Our target is a DHHA1 domain-containing protein from Gammaproteobacteria: MKRRLVIGGHDVPVASLPYTLTSDAGHLMAQGETFAACYWDTPDGRVFSLRSADEGLDVSEIAKQYGGGGHRNASGFRVPFGHELTK

We start from this antibody Fv: VH: QVQLQQSGTELVMPGASVKMSCKASGYTFTNFDMHWVKQRPGQGLEWIGSIYPEDGDTSHNEKFKGKATLTVDESSSTAYMQLSSLTSEDSAVYFCSRMEPGEFYLDYWGQGTSVTVSS VL: DIVLTQSPAILSVSPGERVSFSCRASQNIYDYLHWYQQRTNESPRLIIKYASSLASGIPSRFSGSGSGTDFTLSINSVESEDIADYYCQQGYGGELTFGGGTKLELK

Predicted structure:
């Protein structure tokens, strides 16, 4: 399923995928974009995995806005159910 | 099942370097961050840094920048940490531990590598 | 840097008693607080994630509560296998820090 969300002020492609697939899918989706996101749900909330190409944004800075972090091209954060990004 | 198998005890001289390993099995190595944690005898836990195996990107506790160098070998599913310019303060047990992407807790831990810097 | 302060340093209890461990953060970390158990000569083991969620395989006698800056780990009926050091850890903002630990002893 192909969707777009505004994350950290950027309109980006988003997909719901198992965490085992998010690295490869996220990197492919990030080509030609500022970054891309994959998410999966846990009992504790929705986990977002962010990926960018080298020419894209530093996704660690995006993730920090949501209390997360990581690496320039691969970062993540979690939001509780009820958060805007879960709707 | 997830396993992190760390290399054996190191006895080293001050000023030297040591490189230890953490071999992962039971999961896709490139899909998870690998973290390193220091524990001095009778002391608590201290985060050193992390590496993302897919692209080799690293993050460090500022205290360990320049002290610890983190690398991976994807083909052997092994993470490495090299400690340089060893002093007695570096005598500790060092753990590797895995972090699920987008989470911020350490779900599986290696058994630890003991490093003793002789006086 | 976010500082986690654990208290007390040592808890001494009898088998079957309830015990609580305190962890306080120097700033609001929401529920990004996790707890680990470390038995003597063993690696740490995750027991509570996100302040209150029990990790897989952890007995239900363990529970966690709190948010913001004040967090509590509880064991409602201590067993001999619970003798260990307990650490809180946060990862808010992507950098990890641990509390200083609390040692649990049996009388």
């Amino acid at each position: 399923m192909k969707r777009r969300l505004v994350i950290g002020g950027h309109d980006v492609p988003v997909a719901s995928l198992p965490y085992t697939l998010t690295s490869d899918a996220g990197h492919l989706m990030a080509q030609g974009e500022t970054f891309a996101a994959c998410y999966w749900d846990t009992p504790d909330g929705r986990v977002f995995s962010l990926r960018s190409a080298d020419e894209g944004l530093d996704v660690s800075e995006i993730a920090k806005q949501y209390g997360g972090g990581g690496h320039r091209n691969a970062s993540g954060f979690r939001v509780p159910f009820g958060h805007e990004l879960t709707k | 099942q997830v396993q992190l198998q760390q290399s054996g005890t190191e006895l080293v001289m001050p000023g030297a370097s040591v490189k230890m390993s953490c071999k992962a099995s039971g999961y896709t190595f490139t899909n998870f961050d690998m973290h390193w944690v220091k524990q001095r005898p009778g002391q608590g836990l201290e985060w050193i840094g992390s590496i993302y195996p897919e692209d080799g990107d690293t993050s460090h506790n500022e205290k360990f920048k320049g002290k610890a160098t983190l690398t991976v070998d994807e083909s052997s599913s092994t993470a490495y940490m090299q400690l340089s310019s060893l002093t007695s303060e570096d005598s500790a047990v060092y753990f590797c531990s895995r972090m699920e992407p987008g989470e911020f807790y350490l779900d599986y831990w290696g058994q630890g590598t003991s490093v003793t810097v002789s006086s | 840097d976010i500082v986690l302060t654990q208290s007390p340093a040592i808890l001494s209890v009898s088998p079957g008693e309830r015990v609580s461990f305190s962890c306080r953060a120097s700033q609001n970390i929401y529920d990004y607080l996790h707890w680990y158990q470390q038995r003597t000569n063993e690696s740490p083991r995750l027991i509570i994630k996100y302040a209150s969620s029990l990790a897989s395989g952890i007995p239900s006698r363990f529970s966690g509560s709190g948010s913001g800056t004040d967090f509590t780990l509880s064991i409602n009926s201590v067993e001999s296998e619970d003798i260990a050091d307990y650490y809180c850890q946060q990862g808010y903002g992507g950098e990890l820090t641990f509390g200083g630990g609390t040692k649990l002893e049996l009388k």

The site takes in helical residues Y19, T20 and S23, strand residues including W40, R51 and A74 to R78, and loops bearing D44 and G67 to N73. Antibody residues are marked VH or VL and numbered sequentially along each chain; unmarked residues are the target's. Nothing here is measured in a laboratory: the structures and effects on binding are all computed.

We begin with VH E100L and VH P101I, and the predicted effect is positive. The glutamate only grazes Y19 and W40, whereas leucine packs against both. The proline sits loosely by W40 and V47, whereas isoleucine settles against R51, A74 and S75. Nonpolar side chains plausibly fill this surface better, though the two share the credit. Both are carried forward.

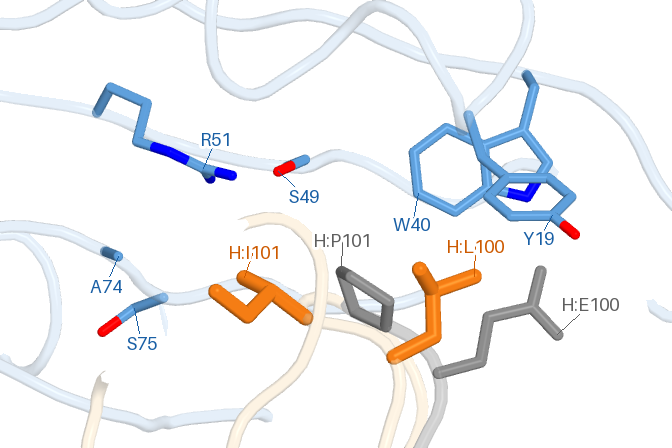
VH E100L and VH P101I near Y19, W40, R51, A74 and S75, with old side chains gray, new ones orange and target residues blue. Here and below, any dashes link polar atoms that lie close in one sampled model; the description keeps to bonds found in a majority of the models.

The next candidate combines VH Y52R, VH D57M and VL Y50Q, and it underperforms badly in silico, with no reliable placement on the target. In the best design so far, VH Y52 hydrogen-bonds to R51 and packs against H71 and A74, VH D57 engages H71 and R72, and VL Y50 lies against D44 and R78. Losing two rings and putting a positive charge near R51 could both hurt.

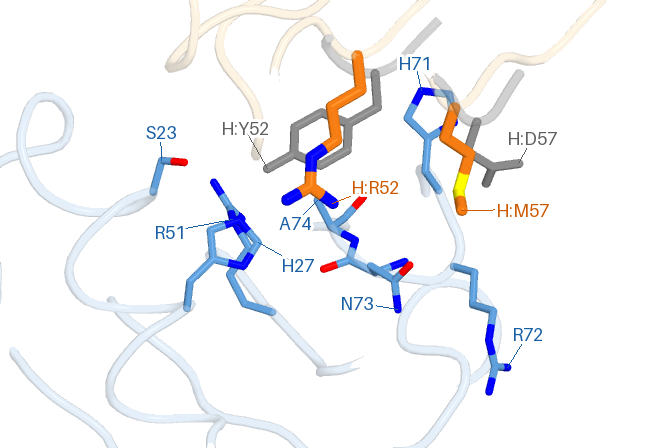
VH Y52R and VH D57M with R51, H71, R72 and A74.

VH F104T, on its own, is predicted to be beneficial. Phenylalanine covers G68, G69, G76 and F77, while threonine merely brushes G67, so the local contacts do not explain the gain. VL Y32 and VL G93 do pick up hydrogen bonds to the backbone of Y66 and G68, although VH loses some to S23 and N73. Perhaps the smaller residue lets VL sit closer. We keep it.

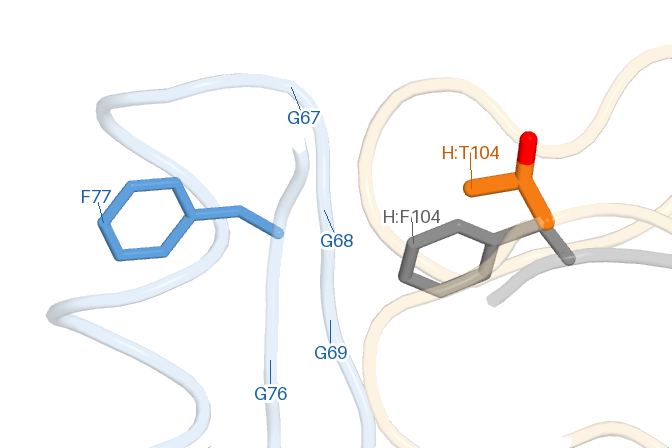
VH F104T beside G67, G68, G69, G76 and F77.

Now take VH D55E, VH D57S and VL D31E, which are predicted to diminish binding sharply. VH E55 leans on N73, and VL E31 preserves the salt bridge to R78. VH S57 still touches H71, but the hydrogen bonds to H71 and the R72 backbone are gone. That loss is a plausible cause, although the longer acids may also fit less well.

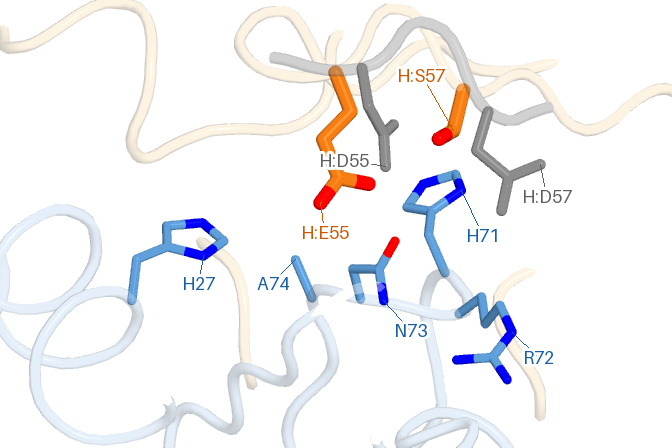
VH D55E and VH D57S near H71, R72 and N73.

A candidate with VH F32V, VH Y105F and VL Y32M outperforms the best design so far in silico. Valine maintains the packing on Y19, and neither residue at VH 105 steadily touches the target. Methionine stays against G67 but gives up the tyrosine's hydrogen bonds to the backbone of Y66 and R78. Meanwhile, VH N31 and VH I101 gain backbone hydrogen bonds to Y19, hinting at a small resettling. All three stay.

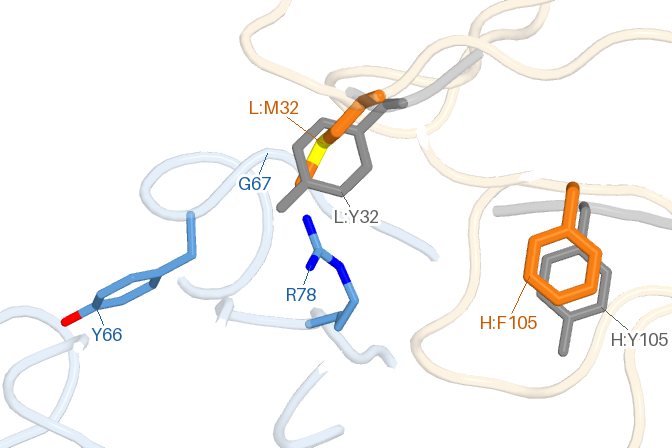
VL Y32M and VH Y105F, shown with Y66, G67 and R78.

For VL D31G, VL Y92M and VL G94S, the predicted effect is strongly negative. Glycine abolishes the salt bridge to R78, and methionine only skims G67, where tyrosine packs. Serine adds contact with G69 and a hydrogen bond to the G70 backbone, which apparently cannot compensate.

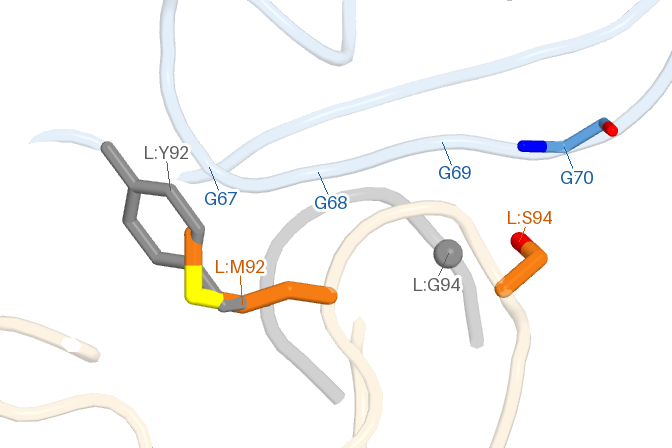
VL Y92M and VL G94S along G67 to G70.

Pairing VH S50G with VL Y50R is predicted to be highly deleterious. Glycine removes a faint contact with H71. Arginine, like the tyrosine, lies against D44 and R78, and it even forms a salt bridge to D44. However, it also brings its positive charge close to R78, and that repulsion may outweigh the new bridge.

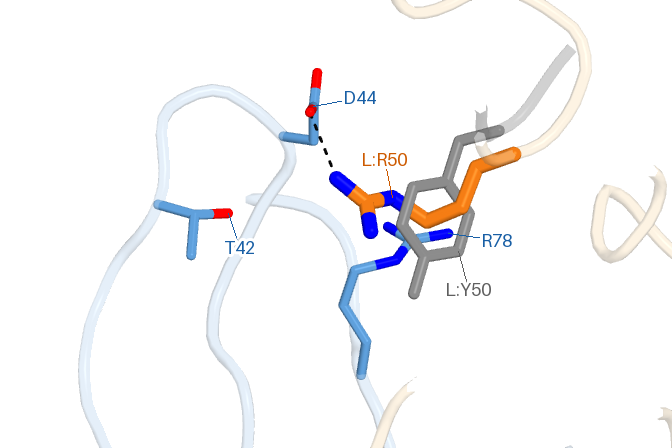
VL Y50R with T42, D44 and R78.

Next comes the reversion VH V32F, which is predicted to be neutral. Either side chain packs against Y19, and neighbouring contacts are traded back and forth. This suggests that the earlier gain owes more to VL Y32M or VH Y105F than to the valine, which nevertheless remains in place.

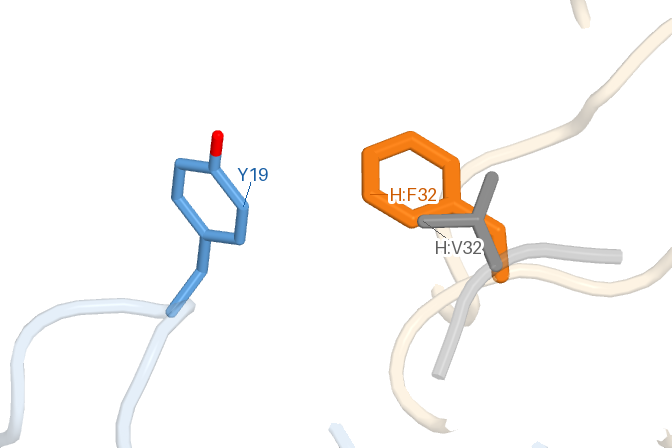
VH V32F next to Y19.

VL A55L makes essentially no difference in silico. Neither alanine nor leucine has a lasting contact with the target, so the extra hydrophobic bulk presumably has nothing to work on. We stay with alanine.

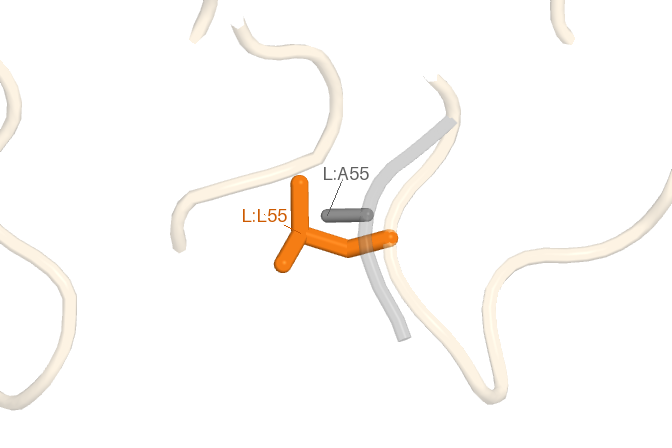
VL A55L, with no target residue close enough to be drawn.

With VH S50A and VH Y52V, the candidate underperforms in silico. Alanine loses the serine's light touch on H71. Valine still packs against H71, but it lacks the tyrosine's contact with A74 and its hydrogen bond to R51. This spot seems to want both the reach of a ring and a polar tip.

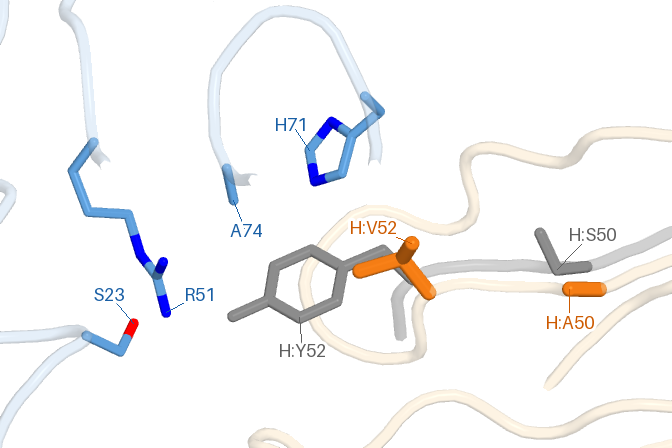
VH S50A and VH Y52V with S23, R51, H71 and A74.

Together, VH I51T, VH E54G and VL G91L are predicted to boost binding. Threonine, like isoleucine, hardly meets H71, glycine gives up a hydrogen bond to S23, and leucine only grazes G67 and G68. Those contacts offer little explanation. Nearby, though, VH Y52 takes over the bond to S23, VH S50 bonds to H71 and VH N31 to the T20 backbone, while some other hydrogen bonds to Y19 and H71 disappear. The neighbours may simply fit better, and all three substitutions are carried forward.

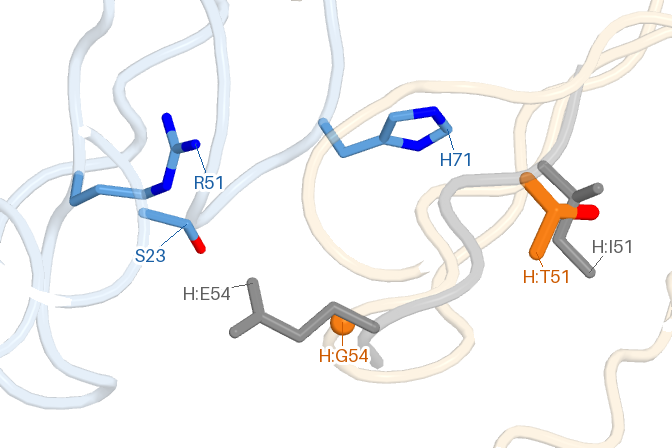
VH I51T and VH E54G near S23, R51 and H71.

The predicted effect of VH I101N with VL Y92F is negative. Asparagine keeps contact with S75 and hydrogen-bonds to S49 and R51, but loses the isoleucine's packing on R51 and A74. Phenylalanine rests on G67 just as tyrosine does. The likelier cost is therefore at VH 101, where burying an amide may not repay the water it must shed.

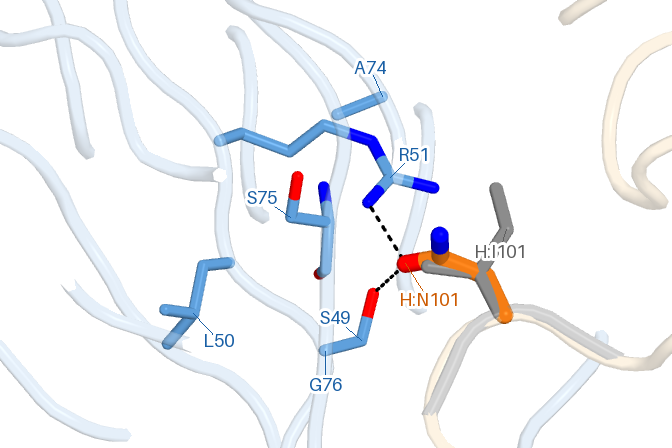
VH I101N among S49, R51, A74 and S75.

VL D31A and VL G93P are predicted to be severely deleterious, and no dependable bound arrangement emerges. Alanine cannot form the aspartate's salt bridge to R78. Proline stiffens the backbone where glycine lies lightly against K64, G67 and G68. Either could be responsible.

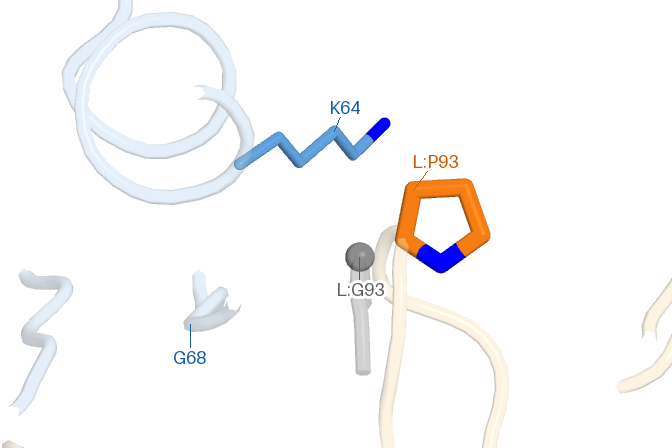
VL G93P near K64 and G68.

A candidate carrying VH D55H, VL G93Y and VL G94Y is predicted to diminish binding. Where aspartate scarcely reaches N73, histidine packs against it and hydrogen-bonds to it and to the target's D54. VL Y93 packs on K64, while VL Y94 finds no steady partner, and VH S50 loses its bond to H71. The added contacts do not explain the decline; the loop may need its flexible glycines.

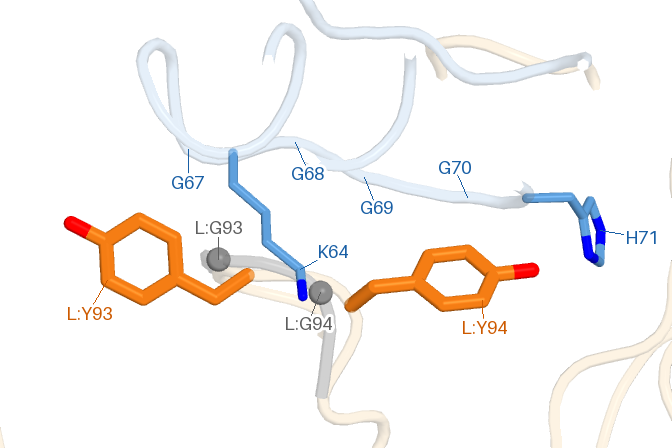
VL G93Y and VL G94Y beside K64 and G67 to H71.

VH S50Y with VH D57L underperforms by a wide margin in silico, leaving no trustworthy model of the complex. Both original residues meet H71, serine through a hydrogen bond and aspartate through packing. A bulky ring and a nonpolar leucine may crowd this histidine and deprive it of polar partners.

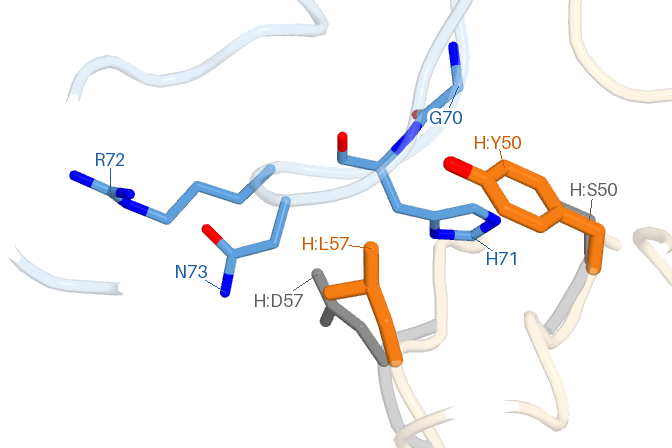
VH S50Y and VH D57L laid onto the earlier design's pose, near G70 to N73.

The best design overall carries VH F32V, I51T, E54G, E100L, P101I, F104T and Y105F, with VL Y32M and G91L. It far outperforms the start in silico, and its interface is predicted with confidence.

Here is its sequence: VH: QVQLQQSGTELVMPGASVKMSCKASGYTFTNVDMHWVKQRPGQGLEWIGSTYPGDGDTSHNEKFKGKATLTVDESSSTAYMQLSSLTSEDSAVYFCSRMLIGETFLDYWGQGTSVTVSS VL: DIVLTQSPAILSVSPGERVSFSCRASQNIYDMLHWYQQRTNESPRLIIKYASSLASGIPSRFSGSGSGTDFTLSINSVESEDIADYYCQQLYGGELTFGGGTKLELK

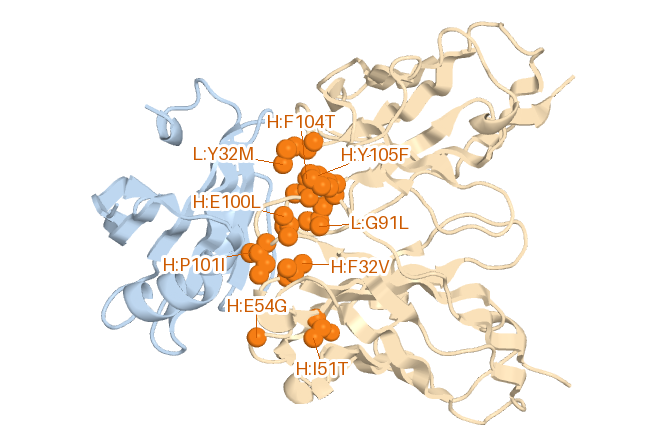
The final complex, with the target pale blue, the antibody pale orange and side chains that differ from the start as orange spheres.

So what does this target want? Most substitutions come in groups, so individual assignments are inferences. The predictions favor nonpolar side chains at VH 100, against Y19, and VH 101, against R51, A74 and S75, with threonine preferred to phenylalanine at VH 104. Around H71, they favor a small hydroxyl at VH S50, aspartate at VH 57, and tyrosine at VH 52, which also bonds to S23 and R51.

On the VL side, the predictions favor aspartate at VL 31 opposite R78; every candidate that alters it fares much worse, even one with glutamate. They favor the neutral ring of VL Y50 against D44 and R78, with VL K49 and VL S53, neither of them varied, holding D44. VL M32 and VL Y92 cover G67.

The predictions argue against positive charge beside R51 or R78, extra bulk at VH 50, and rigid or large residues in place of VL G93 and VL G94. They also caution against trading good packing for a new hydrogen bond or salt bridge.